Student: The target is a catechol 2,3-dioxygenase-like lactoylglutathione lyase family enzyme from Paenibacillus: MNQMGSAAIVTSYIYIPVSDANRSGAWYAKHLGFQWNPELGQNIELRTTTGVWMFMRTDYPLPSAEDTARRPVFGLQVSDIQALHQSLQEQGQQVSAITEDEGGSIFVLTDPDGNQIEIWGGWPNLR

The starting design is a 73-residue minibinder: MKRRYREYPFLLEITNPFGGSYEIIVYTLVPEDSDLTVEEVFEAAAKQIKQLFGEGTKVELVDLYETRIVELN

Folding the sequences together gives this model.
Amino acid sequence: MNQMGSAAIVTSYIYIPVSDANRSGAWYAKHLGFQWNPELGQNIELRTTTGVWMFMRTDYPLPSAEDTARRPVFGLQVSDIQALHQSLQEQGQQVSAITEDEGGSIFVLTDPDGNQIEIWGGWPNLR
Amino acid sequence: MKRRYREYPFLLEITNPFGGSYEIIVYTLVPEDSDLTVEEVFEAAAKQIKQLFGEGTKVELVDLYETRIVELN
């Protein structure tokens, strides 16, 4: 399981506040392609497409609906930001407008509980 | 058989080239018997965060909160 040679095994992860781990797990799997395997008795575990662990917590405070400040819970680089934005928008998901900046594009996706996800792509754009 | 790990709660400042900066807490598990320094643990965490957030992401250590021991089966 762990040690090969002398290297220590180090695992990093992020917590995400959710109201319902089954709803959010399915949501992240559907819209962002994260791995979620609830049939293994671990419905709070998500693995991102780049292999980072995230754990959903039902005992953490949810983002306030009255707080409009930008406070992403994580960021995610994607290969086709325009296609993802269009797909999310067509599915009625909460997305900001795409903002273009020096060689890249960015938008904010909001999950069912108000968590902000910073989606970006097109970088580096070497013209 | 249970294994013991030290959990490091790092407060990190994340800056991507387009979106400005924000703070998140990233937790990192290290076997209790590891001889890694806090700096080495942070560097490993930063590497993993860059894999998630994307190339070009700047990760800075703002604070380290109280560590704790976690036992896993």

Where do they meet?

Tutor: The binder's second strand pairs with target Thr11 and Tyr13, its helix rests against target Val52 and Phe74, and a loop reaches target Trp120. All structures and outcomes here are predicted, not measured. Residues are the binder's unless I assign them to the target.

Student: Would threonine in place of Pro17 make a stronger or weaker candidate?

Tutor: Weaker, the prediction suggests. This loop proline rests on target Trp123, whereas threonine only grazes target Gly103 and Trp120. Proline's rigidity may help shape the loop.

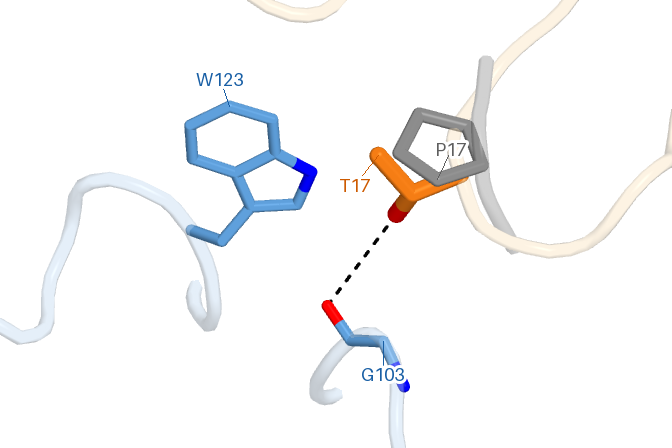
Threonine (orange) in place of Pro17 (gray), with target Gly103 and Trp123 (blue). Each close-up shows one of several predicted models, with close polar atoms joined by dashes; the discussion ignores those that don't recur across predictions.

Student: Should phenylalanine in place of Glu7, with histidine in place of Phe18, be avoided?

Tutor: Yes, predicted binding drops sharply. On the first strand, position 7 loses its hydrogen bond to target Tyr13. In the loop, histidine keeps target Gly103 and Trp120 and gains Ile106, but loses Asp101, Gly104 and Trp123. Either edit could be responsible.

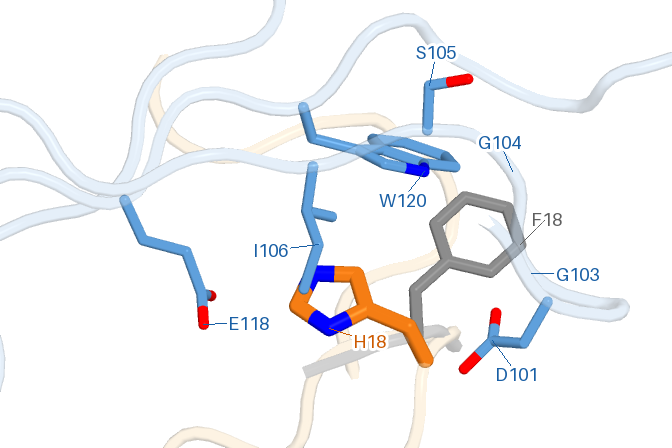
Histidine in place of Phe18, with target Asp101, Gly103, Ile106 and Trp120.

Student: Does phenylalanine in place of Tyr22, with asparagine in place of Pro31, strengthen binding?

Tutor: No, modelled binding weakens. On the second strand, Phe22 keeps target Pro72 and adds Phe74 and Glu118, while position 31 hardly meets the target either way. These contacts don't explain the loss.

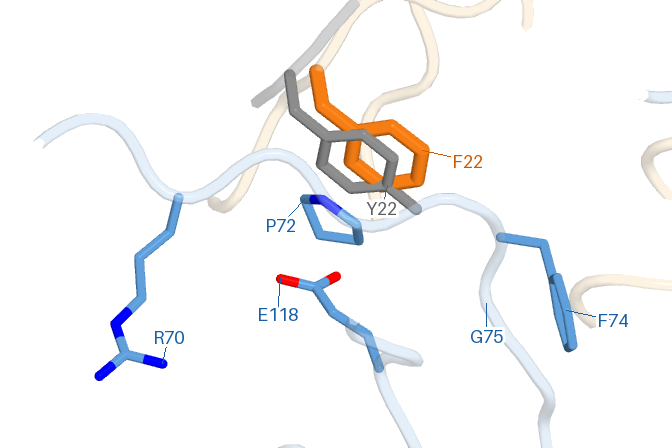
Phenylalanine in place of Tyr22, with target Pro72, Phe74 and Glu118.

Student: Arginine in place of Phe18: good idea or bad?

Tutor: Bad; expected binding drops. Arginine forms a salt bridge with target Asp101 but leaves target Gly103, Gly104 and Trp120. A flat, nonpolar ring probably suits that surface better.

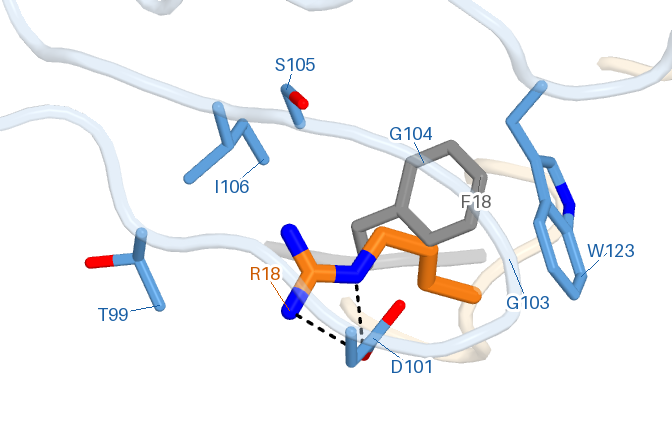
Arginine in place of Phe18, with target Asp101, Ile106 and Trp123.

Student: Can a mutant with asparagine in place of Tyr5 and serine in place of Tyr27 out-bind the current lead?

Tutor: No, it is predicted to fall far short. Ser27 keeps the backbone pairing with target Tyr13 but no longer packs against it, and the binder shifts. Position 5 makes no lasting target contact, though it could matter to the fold.

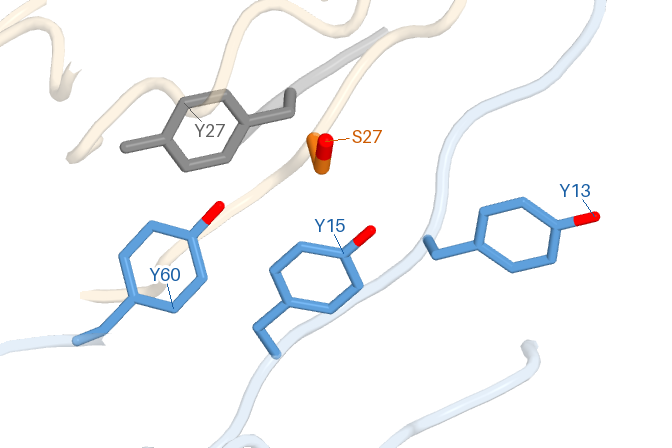
Serine in place of Tyr27, with target Tyr13, Tyr15 and Tyr60.

Student: Would leucine in place of Gly54 be stronger or weaker?

Tutor: Much weaker, by prediction. Leucine reaches target Gln77, but neighbouring Phe53 loses target Phe74 and its backbone hydrogen bond to target Trp120. The turn after the helix may need glycine's flexibility.

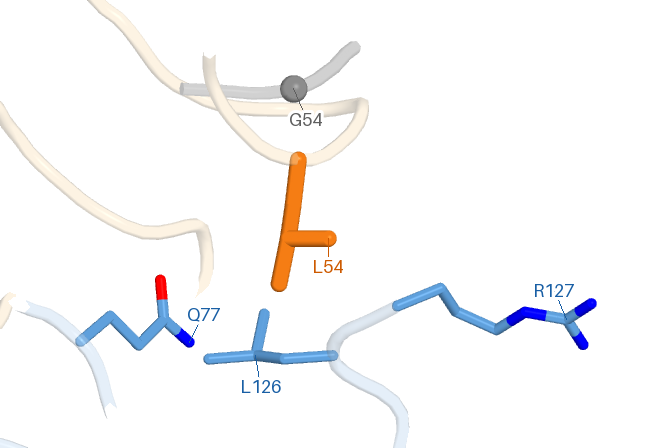
Leucine in place of Gly54, the old binder overlaid on the new pose, with target Gln77.

Student: Should histidine in place of Leu29 be avoided?

Tutor: Yes, computed binding falls steeply. Histidine keeps the strand pairing with target Thr11 and contact with target Tyr13, but that tyrosine loses Glu7's hydrogen bond and Tyr27's packing. A polar ring may unsettle this cluster.

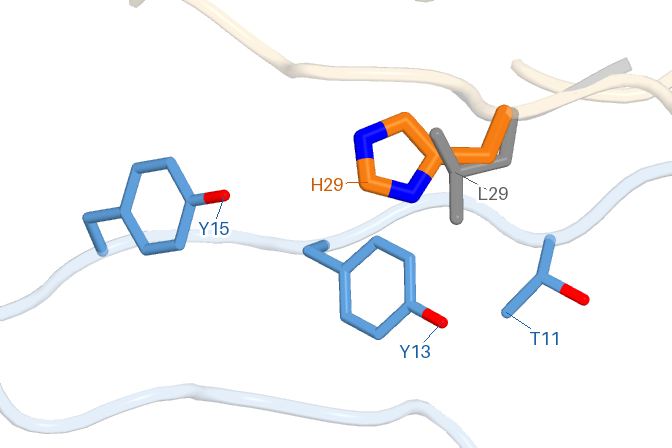
Histidine in place of Leu29, with target Thr11, Tyr13 and Tyr15.

Student: Does aspartate in place of Asn16 bring stronger binding?

Tutor: No, predicted binding matches the current lead. On the first strand, a hydrogen bond to target Glu118 gives way to contact between like charges. That looks unfavourable, so the contacts leave the tie unexplained.

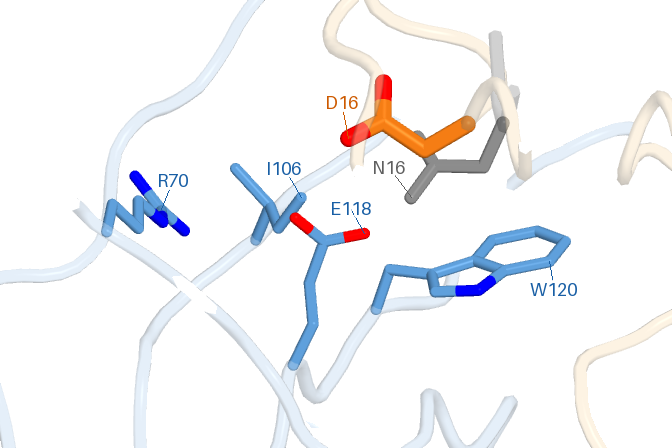
Aspartate in place of Asn16, with target Arg70, Glu118 and Trp120.

Student: Glutamate in place of Gln48: good idea or bad?

Tutor: Neither, really; modelled binding holds steady. This helix position loses its hydrogen bond to the backbone of target Val10 but still bonds to target Ser12, which may be enough.

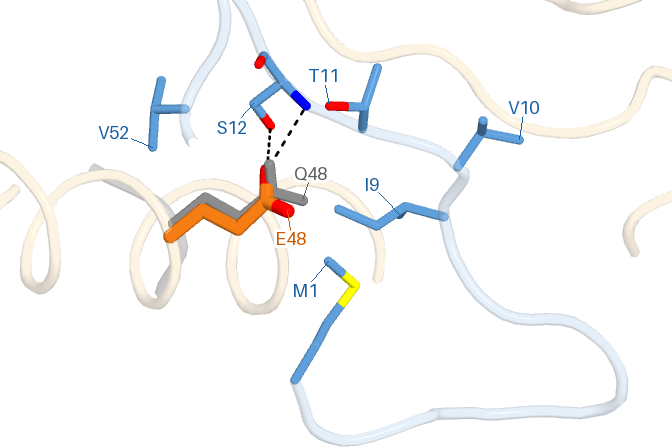
Glutamate in place of Gln48, with target Val10, Thr11 and Ser12.

Student: Can glutamine in place of Ile24, with asparagine in place of Tyr27, beat the current lead?

Tutor: No, its predicted binding is far weaker. On the second strand, Gln24 settles against target Ile14, Val73 and Phe74, and Asn27 still touches target Tyr13 and Tyr15, but the helix loses contacts with target Ser12, Thr48 and Trp120. Both mutants lacking Tyr27 fare badly, hinting that its ring matters, though neither isolates it.

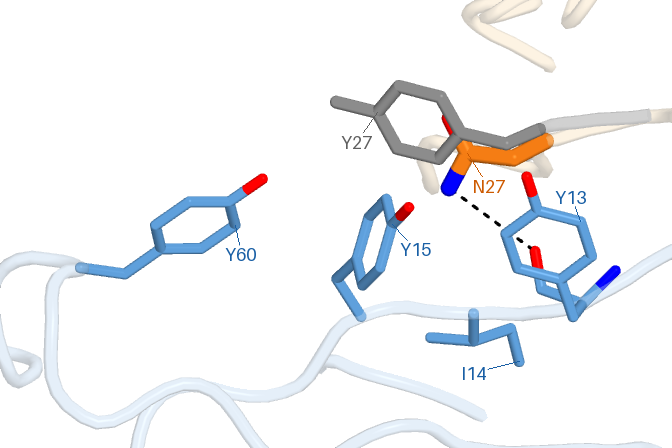
Asparagine in place of Tyr27, with target Tyr13 and Tyr15.

Student: Would phenylalanine in place of Leu52, with isoleucine in place of Thr57, be stronger or weaker?

Tutor: Stronger, the prediction suggests. From the helix, Phe52 keeps target Thr48, Val52 and Phe74 and adds Phe34, Met54 and Leu76, apparently filling a hydrophobic pocket more fully. In the following loop, Ile57 lies against target Trp120, which threonine only brushes. Either may help, and both carry forward as this mutant replaces the starting design as the current lead.

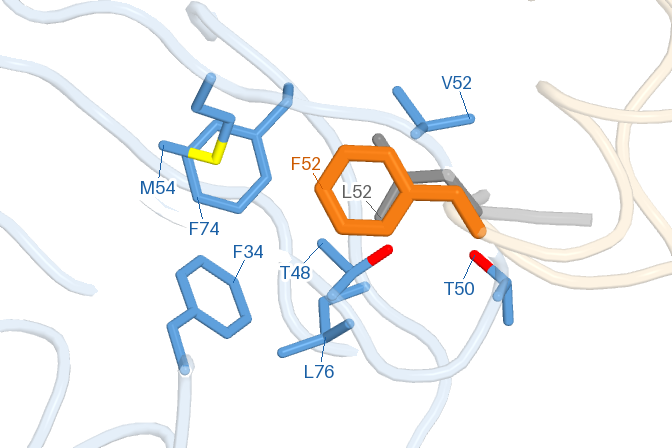
Phenylalanine in place of Leu52, with target Phe34, Val52, Phe74 and Leu76.

Student: Should tryptophan in place of Ala45 be avoided?

Tutor: Yes, expected binding drops sharply. Tryptophan hydrogen-bonds to target Ser12, but Gln48, a helical turn away, loses its bonds to that serine. The bulky ring probably crowds the spot.

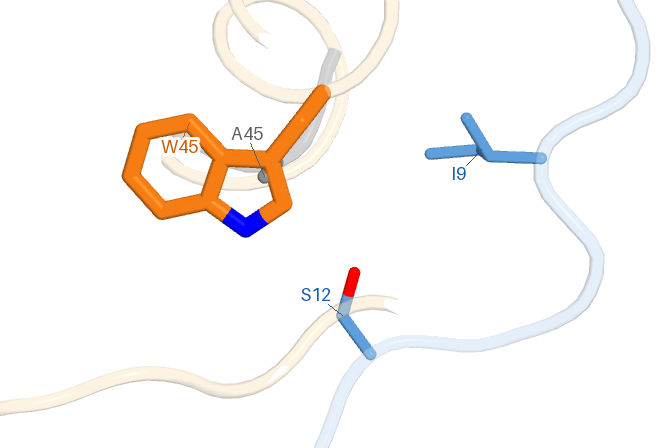
Tryptophan in place of Ala45, with target Ile9 and Ser12.

Student: Does glutamate in place of Leu36, with alanine in place of Glu55, improve binding?

Tutor: No, computed binding is about level. Both sit in loops. Position 36 lets go of target Ala7, while position 55 bonds to target Gln77 through its backbone, which alanine also supplies.

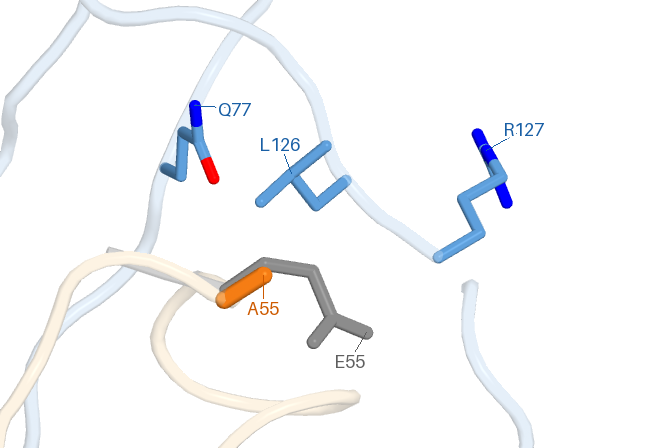
Alanine in place of Glu55, with target Gln77, Leu126 and Arg127.

Student: Tyrosine in place of Asp35, with glutamine in place of Glu55: good idea or bad?

Tutor: Neither; predicted binding holds. Loop position 35 has no stable target contact before or after, and Gln55 retains the backbone bond to target Gln77.

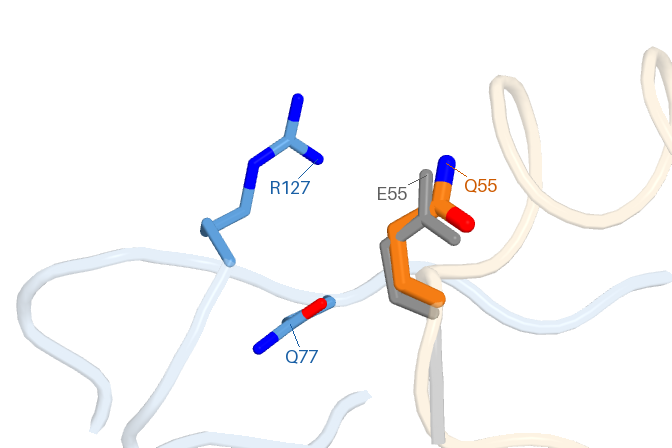
Glutamine in place of Glu55, with target Gln77 and Arg127.

Student: Can methionine in place of Phe53 out-bind the current lead?

Tutor: Yes, it is predicted to, and this mutant becomes the current lead. At the helix's end, both residues lie against target Phe74 and Gly75 and make backbone bonds to target Gln77 and Trp120. A flexible side chain may fit more comfortably, but those unchanged contacts don't explain the gain.

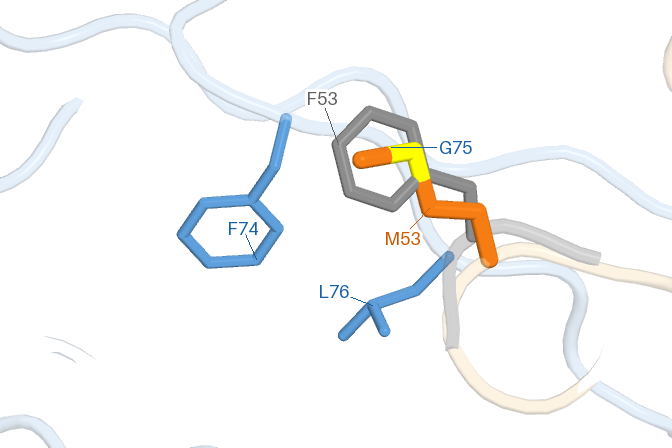
Methionine in place of Phe53, with target Phe74, Gly75 and Leu76.

Student: Would glutamine in place of Phe52 be stronger or weaker?

Tutor: Weaker, as modelled. Glutamine hydrogen-bonds to target Thr48 and Thr50 but gives up target Phe34, Phe74 and Leu76. Polar bonds seem a poor substitute for filling the hydrophobic pocket.

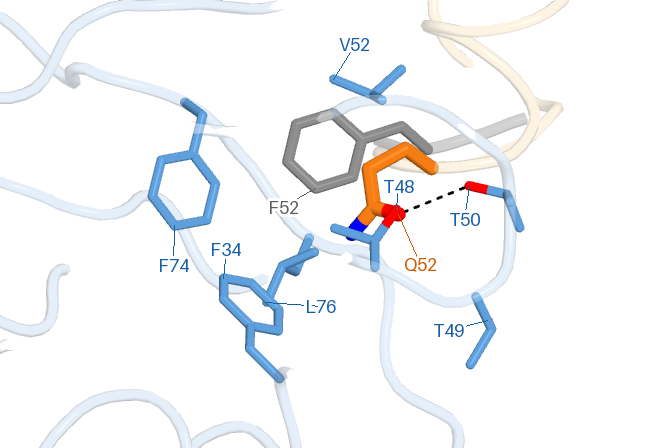
Glutamine in place of Phe52, with target Phe34, Thr48, Thr50 and Phe74.

Student: Which design comes out best?

Tutor: The best predicted binder has phenylalanine in place of Leu52, methionine in place of Phe53 and isoleucine in place of Thr57: MKRRYREYPFLLEITNPFGGSYEIIVYTLVPEDSDLTVEEVFEAAAKQIKQFMGEGIKVELVDLYETRIVELN

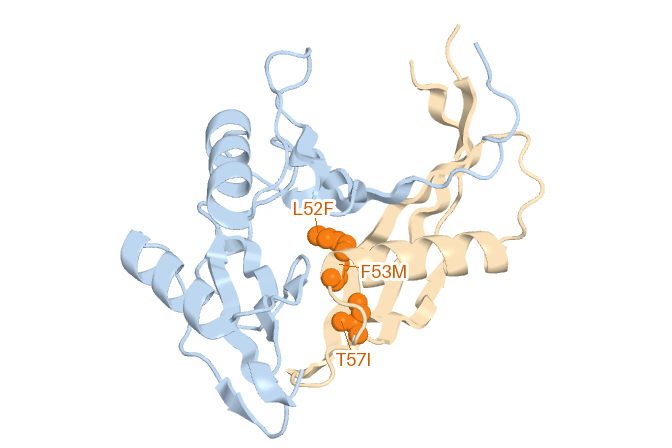
The final complex, target pale blue and binder pale orange, with Phe52, Met53 and Ile57 as orange spheres.

Student: So what does this target want from a binder?

Tutor: The predictions favour strand pairing with target Thr11 and Tyr13, supported by nonpolar Leu29 and probably aromatic Tyr27. On the helix, they favour a large hydrophobic residue at 52 for the pocket around target Phe74, methionine at 53, and a hydrogen-bonding side chain at 48, where glutamine and glutamate both serve. Near target Trp120, they prefer Pro17, Phe18 and perhaps isoleucine at 57.

They disfavour bulk at Ala45 and Gly54, and the polar replacements tried at 17, 18, 29 and 52, while loop positions 35, 36 and 55 appear tolerant. A new hydrogen bond or salt bridge is not expected to help here when it costs nonpolar packing.